Nanobody replacements against the S4 domain of a tyrosine--tRNA ligase

An exposed strand edge beside a helix and loop poses a mixed chemical problem: backbone groups need hydrogen-bond partners, nonpolar side chains need cover, and nearby charges need water or a polar substitute. The target here is the S4 RNA-binding domain of Gluconobacter oxydans tyrosine--tRNA ligase. All structures and binding effects below are predictions, not measurements.

Target: LPAFRVFQEAGLAASGGEARRLIRGGGGRVNDVVVSDENQTFTLDDLRDGVLKVSYGKKKHILLRPV

Starting nanobody: QVQLQESGGGLVQAGGSLTLSCAVSGLTSSISKMGWFRQAPGKEREFVAAINLDLNLAYYTDSVKGRFTISRDNAKNTVFLQMNSLKPEDTAVYYCAAGLRRNSGLPITVSGYDYWGQGTQVTVSS

Co-folded model of the target and the binder:
């Protein structure tokens, strides 16, 4: 799943364009690491304790788990 | 039409567990997401957990990390919310919701859902 889709699905961006701008601007993190490549892919190897933590700033966090 | 019926709520002491169930009936083939939301007195309904059935992806609000698990029993058309390590802050009416595939709203938003249950009260005492 590309990074811009991850942030869209987490509700941290309203559109793909907004998600890409959020990522290019350094405002988003996955597993507490800033994401700078909007097309970076995330796979099952990226899970920590079975979840992917997606963040915007310090206050907004959503946990994603494959089922 | 789709009908949702929650069960499993109740009174529990802090640290305890409850399992909420949501029975889904009616025309279910168009449902792409199922979710649990909660509403405490004086607050707006807030997202708790959801499953995107097309992507096989579960979503959780951060405050329930490691404590709540959403799951589905395909054979029974039932969605569950297992709630462990309950806190007084979890006290609320919990609503089950279903969203149609044609609804482009996200699983974490109220607007992503077309059908709602009546709600079940969960009360966590200290």
């Amino acid at each position: 799943l590309p990074a811009f889709r991850v942030f869209q699905e987490a509700g941290l961006a309203a559109s793909g364009g907004e998600a890409r701008r959020l990522i290019r601007g350094g405002g988003g993190r996955v597993n507490d690491v800033v994401v700078s490549d909007e097309n970076q892919t995330f796979t099952l190897d990226d899970l920590r304790d079975g979840v992917l933590k997606v963040s915007y700033g310090k206050k907004k966090h959503i946990l994603l788990r494959p089922v | 039409q789709v009908q949702l019926q929650e069960s499993g709520g109740g009174l529990v002491q802090a640290g305890g567990s409850l399992t909420l169930s949501c029975a889904v009936s009616g025309l279910t083939s168009s449902i792409s997401k199922m979710g649990w939301f909660r509403q405490a007195p004086g607050k707006e309904r807030e997202f708790v957990a959801a499953i995107n059935l097309d992507l096989n992806l579960a979503y959780y609000t951060d405050s329930v990390k490691g404590r709540f698990t959403i799951s589905r029993d395909n054979a029974k058309n039932t969605v569950f919310l297992q709630m462990n390590s309950l806190k007084p802050e979890d006290t609320a009416v919990y609503y089950c919701a279903a969203g149609l595939r044609r609804n482009s709203g996200l699983p974490i938003t109220v607007s992503g859902y077309d059908y709602w249950g009546q709600g079940t009260q969960v009360t966590v005492s200290s």

Numbering is sequential along each chain, with no antibody scheme. The binder's CDR2 and adjoining framework pair with the target strand around L63 and R65, while CDR3 lies near target Q8 to G11. Replacements are always in the binder, and each mutant is compared with the template, the best design so far.

The first mutant combines N56->G in CDR2 with G99->R and P107->G in CDR3. N56 has a backbone bond and packing contact with target V67, G99 has no stable contact, and P107 grazes target E9. Predicted binding is greatly improved, and this becomes the template. G56 keeps the backbone bond, R99 makes no lasting contact, and G107 bonds to the backbone of target G11. Target E9 exchanges binder Y59 for K33, N52 and L55. Removing proline frees a backbone NH, a plausible advantage, but no replacement is isolated.

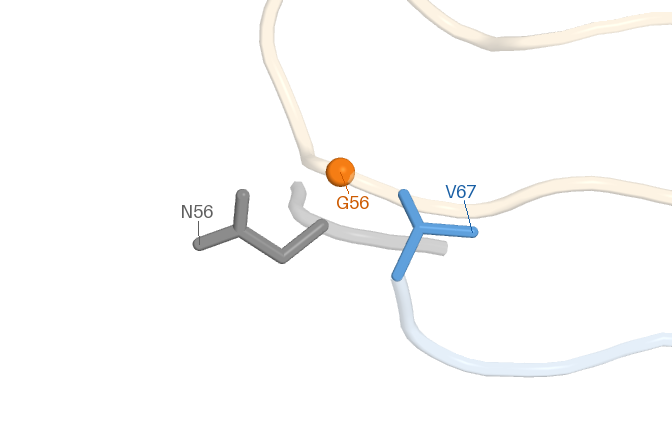
N56->G beside target V67, with the old side chain gray, the new one orange and target residues blue. Each close-up shows one of several predicted models, with close polar atoms joined by dashes; the text follows the consensus of the predictions, so the two can differ.

In CDR3, L106->Y and I108->H are tested together. L106 rests on target A13 and A14, while I108 bonds to the backbone of target G11 and packs against G11 and I62. The mutant is predicted to bind far worse and is dropped. No reliable complex emerges; polar rings may suit these nonpolar contacts poorly.

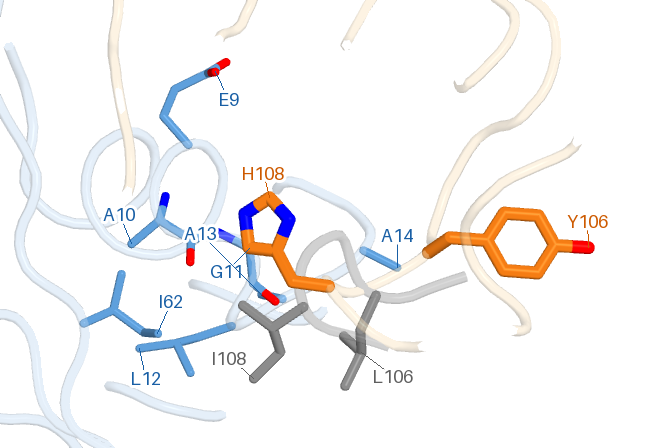
L106->Y and I108->H, overlaid on the template's pose, near target G11, A13, A14 and I62.

L55->A, L106->G and G107->P alter the residues touching target E9, A13/A14 and G11, respectively. The set is expected to reduce affinity sharply, so the template stays. A55 and G106 lose steady contact, and P107 touches target G11 without a hydrogen bond. Lost packing and the missing NH probably both matter.

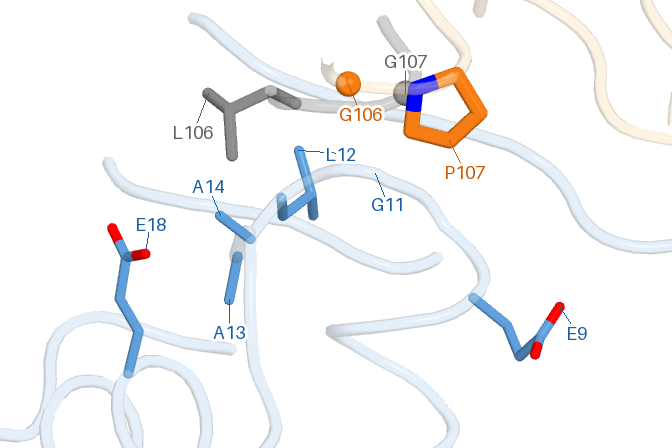
L106->G and G107->P near target G11, A13 and A14.

Another CDR3 mutant carries N103->S, G107->L and T109->G. Of the old residues, only G107 holds the target steadily, through its bond to G11. Predicted binding is much reduced, and the set is discarded. L107 packs against target G11 but loses the bond, while positions 103 and 109 remain out of contact. A side chain at 107 may obstruct close backbone approach.

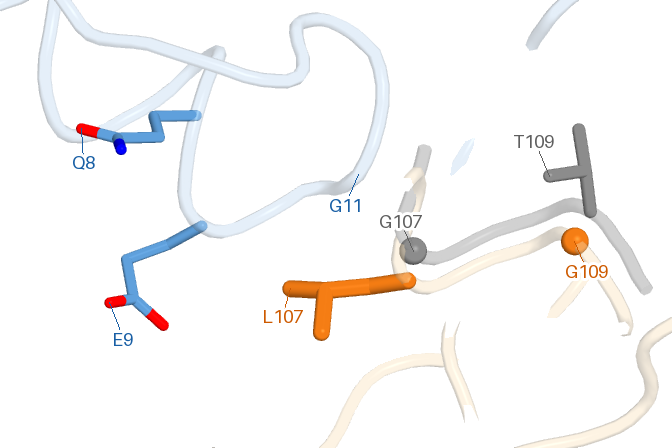
G107->L and T109->G near target Q8, E9 and G11.

K33->A in CDR1 comes with L106->G and I108->L. K33 forms a salt bridge with target E9, and the CDR3 pair covers target A13, A14, G11 and I62. This mutant is predicted to bind much worse and is set aside. Its placement is uncertain, so the effects of lost charge and altered packing cannot be separated.

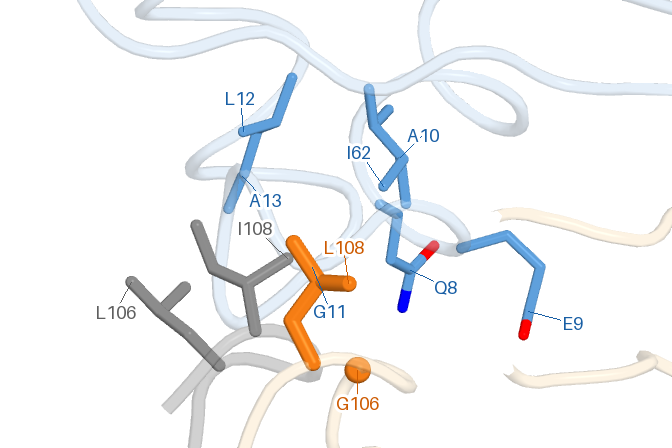
I108->L and L106->G near target G11, A13 and I62.

A58->F changes a CDR2 residue whose backbone pairs with target R65. A large drop in affinity is expected, and alanine stays. F58 keeps the bond and adds packing on target R65 and V67, but binder G56 and I51 lose their contacts with V67, and the K33 salt bridge goes. The ring may wedge the end of the paired strands apart.

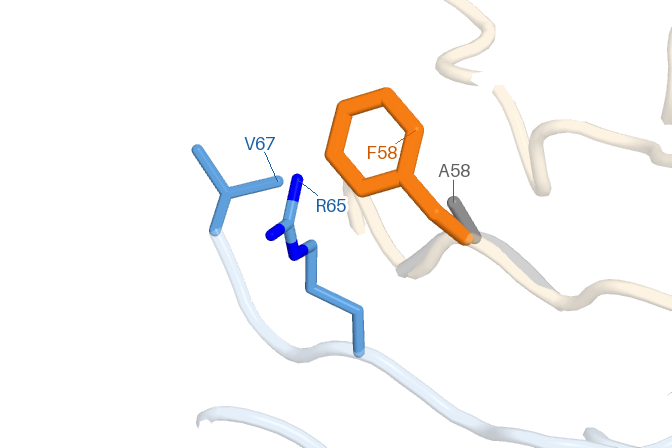
A58->F beside target R65 and V67.

One position earlier, L57->F replaces a leucine lying against target E9. The replacement is expected to enhance affinity and enters the template. F57 reaches target L1, L64 and P66 as well as E9, probably covering a nonpolar patch that leucine fills poorly. The gain comes despite losing the K33 salt bridge and some packing by binder L55 and Y60.

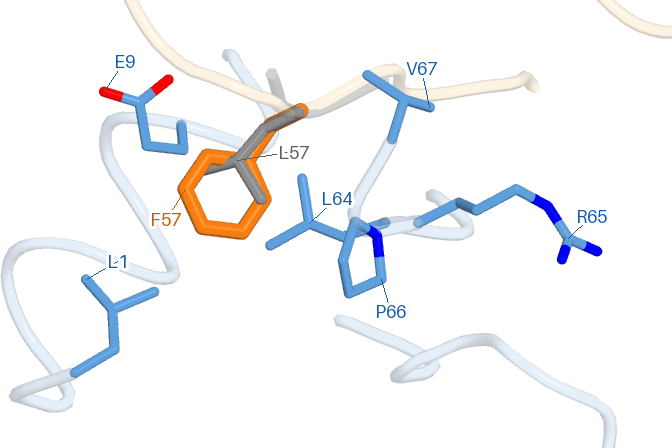
L57->F among target L1, E9, L64 and P66.

G56->S, G107->R and I108->P all affect backbone-bonded positions, the first paired with target V67 and the others with target G11. Predicted binding is severely reduced, leaving the template unchanged. There is no dependable model of the complex. Arginine's bulk and proline's lack of an NH could both disturb the approach to G11.

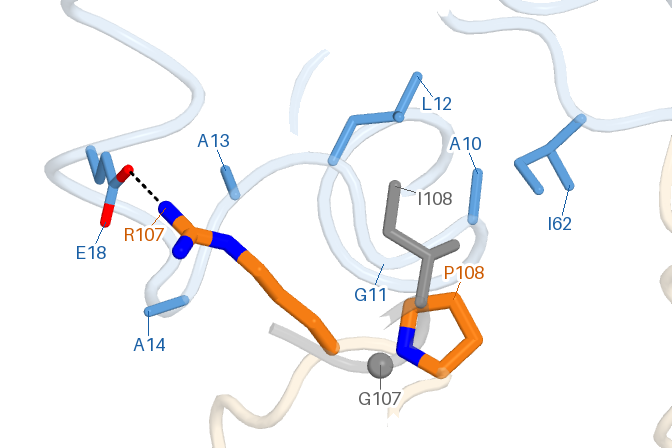
I108->P and G107->R near target G11, A13 and I62.

F57->L is paired with L106->F. The old residues cover the target patch around L64 and the target's A13 and A14, respectively. The pair is predicted to bind far worse and is not kept. L57 touches only target E9. F106 extends to target L12 and E18, but binder I108 loses its bond to G11. Undoing F57 should cost only the earlier moderate gain, so the ring at 106 probably does harm too.

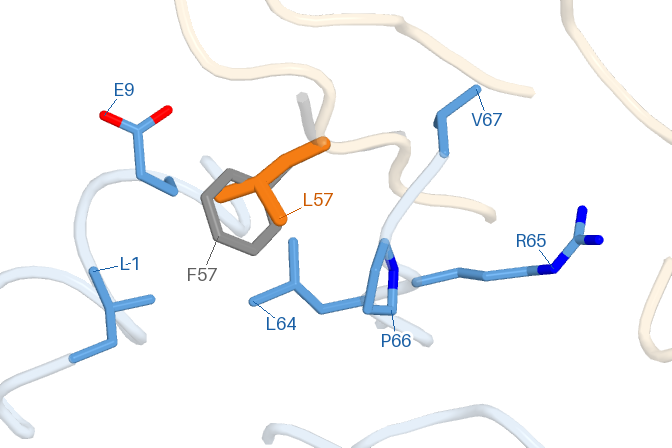
F57->L among target L1, E9, L64 and P66.

F57->L is then combined with L106->P, starting from the same contacts. Again a steep loss of affinity is predicted, and the template stands. L57 reaches target E9 and P66, and P106 touches only target A14. Thinner nonpolar coverage at both places is the likely cost.

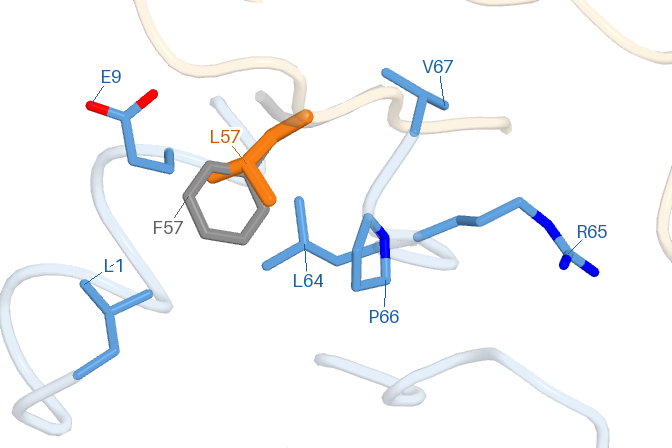
F57->L beside target E9, L64 and P66.

In CDR2, L55->M accompanies G56->P. L55 only brushes target E9, and G56 bonds to the backbone of target V67. Predicted binding is improved, and both are carried forward. Their contacts are unchanged, although binder Y60 regains packing on target R65. Proline might steady the loop, but the contacts do not explain the gain or assign it to either replacement.

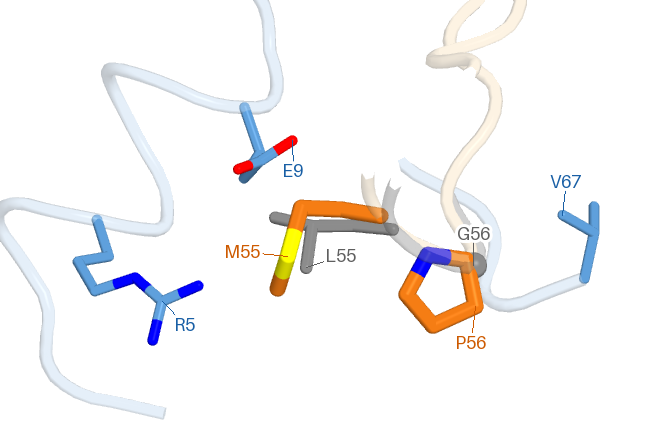
G56->P and L55->M near target R5, E9 and V67.

N52->M and Y59->N also lie in CDR2. N52 hydrogen-bonds to target E9, and Y59 spans target A10, G11, I62 and L64. The mutant is expected to bind far worse and is dropped. No trustworthy arrangement is found. Methionine cannot donate the side-chain bond and asparagine offers little nonpolar surface, so either could be responsible.

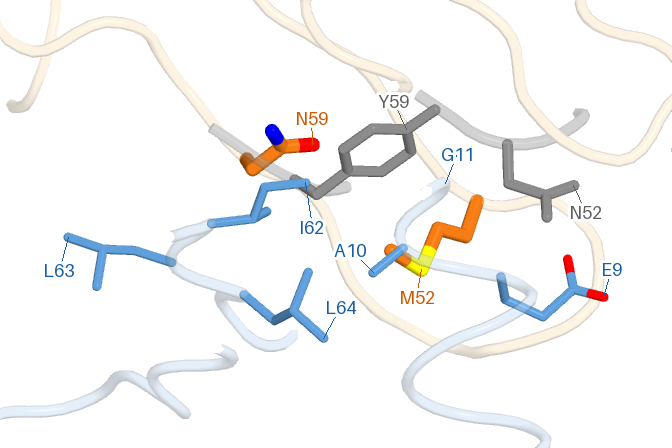
Y59->N and N52->M near target E9, A10, I62 and L64.

G107->Y and I108->M change both residues bonded to target G11, including the one covering target I62. Predicted binding falls steeply, and neither is retained. The binding geometry is unresolved, though crowding at 107 would fit the earlier mutants there.

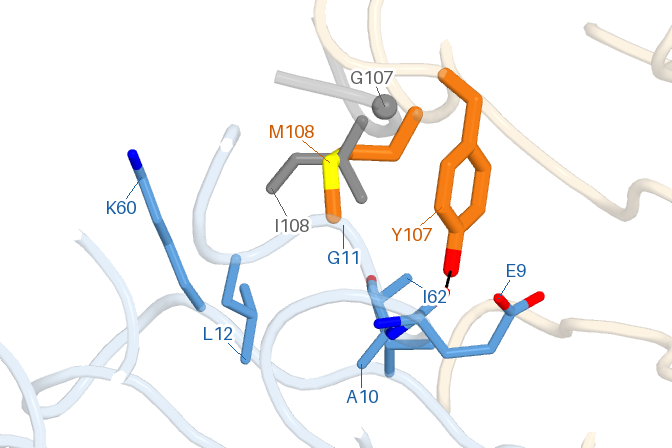
I108->M and G107->Y near target G11 and I62.

N52->Y alone replaces the amide bonded to target E9. It is expected to reduce affinity greatly, so asparagine stays. Y52 packs on E9 and bonds to both its side chain and backbone, yet binder F57 loses E9 and I108 loses its bond to target G11. The larger residue seems to gain its contacts by displacing others.

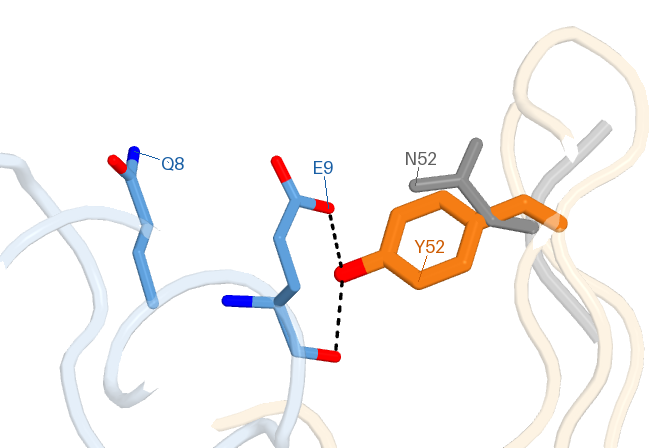
N52->Y beside target Q8 and E9.

A58->W changes the alanine paired with target R65. The mutant is predicted to bind much worse and is discarded. W58 packs on target R65 and V67, and binder K65 gains a salt bridge to target D49, but binder P56 loses its bond to V67. As with phenylalanine, bulk here appears to disrupt the neighboring backbone pairing.

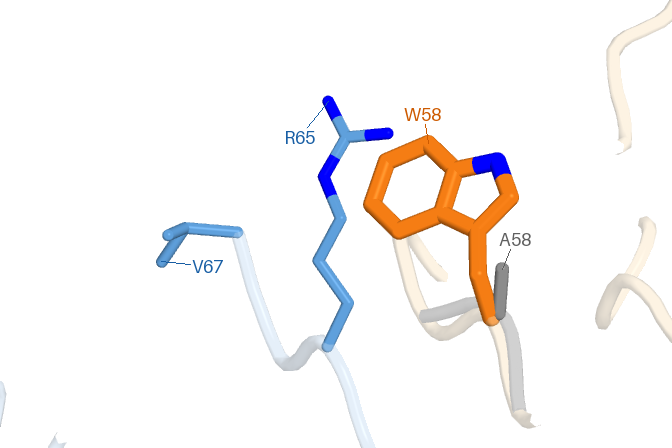
A58->W beside target R65 and V67.

P56->S, F57->L and G107->I alter the residues meeting target V67, the L64 patch and G11, respectively. Predicted binding is strongly reduced, and the template is kept. S56 retains its bond, L57 loses target L1 and P66, and I107 packs on target A10 and G11 without the hydrogen bond. Binder D62 also loses its backbone bond to target H61, suggesting a broader shift.

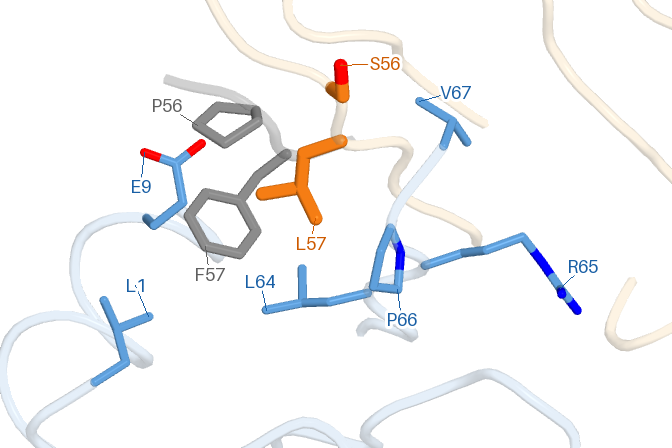
F57->L and P56->S near target L1, L64, P66 and V67.

The best design overall carries L55->M, N56->P, L57->F, G99->R and P107->G. It has a confidently modelled interface and is predicted to bind far better than the start.

Final nanobody: QVQLQESGGGLVQAGGSLTLSCAVSGLTSSISKMGWFRQAPGKEREFVAAINLDMPFAYYTDSVKGRFTISRDNAKNTVFLQMNSLKPEDTAVYYCAARLRRNSGLGITVSGYDYWGQGTQVTVSS

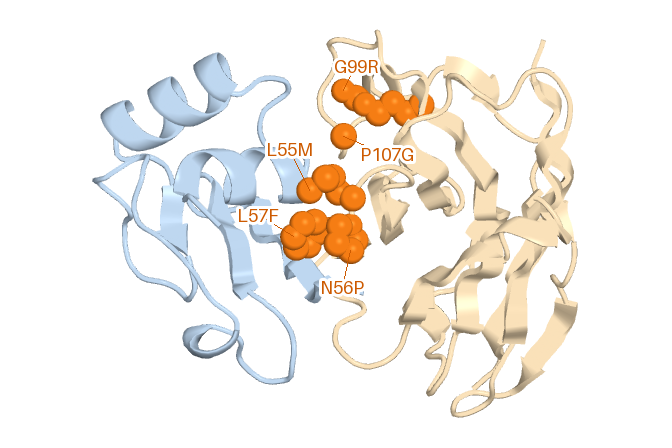
The final complex, with the target pale blue, the binder pale orange and side chains that differ from the start as orange spheres.

For this target, the predictions favor two sets of backbone bonds: binder positions 56, 58, 60 and 62 with target V67, R65, L63 and H61, and binder 107 and 108 with target G11. Position 58 should stay small, and glycine appears to suit 107. Proline is accommodated at 56.

Around these bonds, the models favor phenylalanine at 57 over target L1, L64 and P66, and a compact hydrogen-bond donor, asparagine, at 52 for target E9. Binder Y59, L106 and I108 supply nonpolar cover and are worth keeping, although they were changed only in combinations. The K33 salt bridge appears dispensable. Aromatic rings at 52 and 58, and larger residues at 107, are best avoided, since their added contacts come with lost backbone bonds and weaker predicted binding.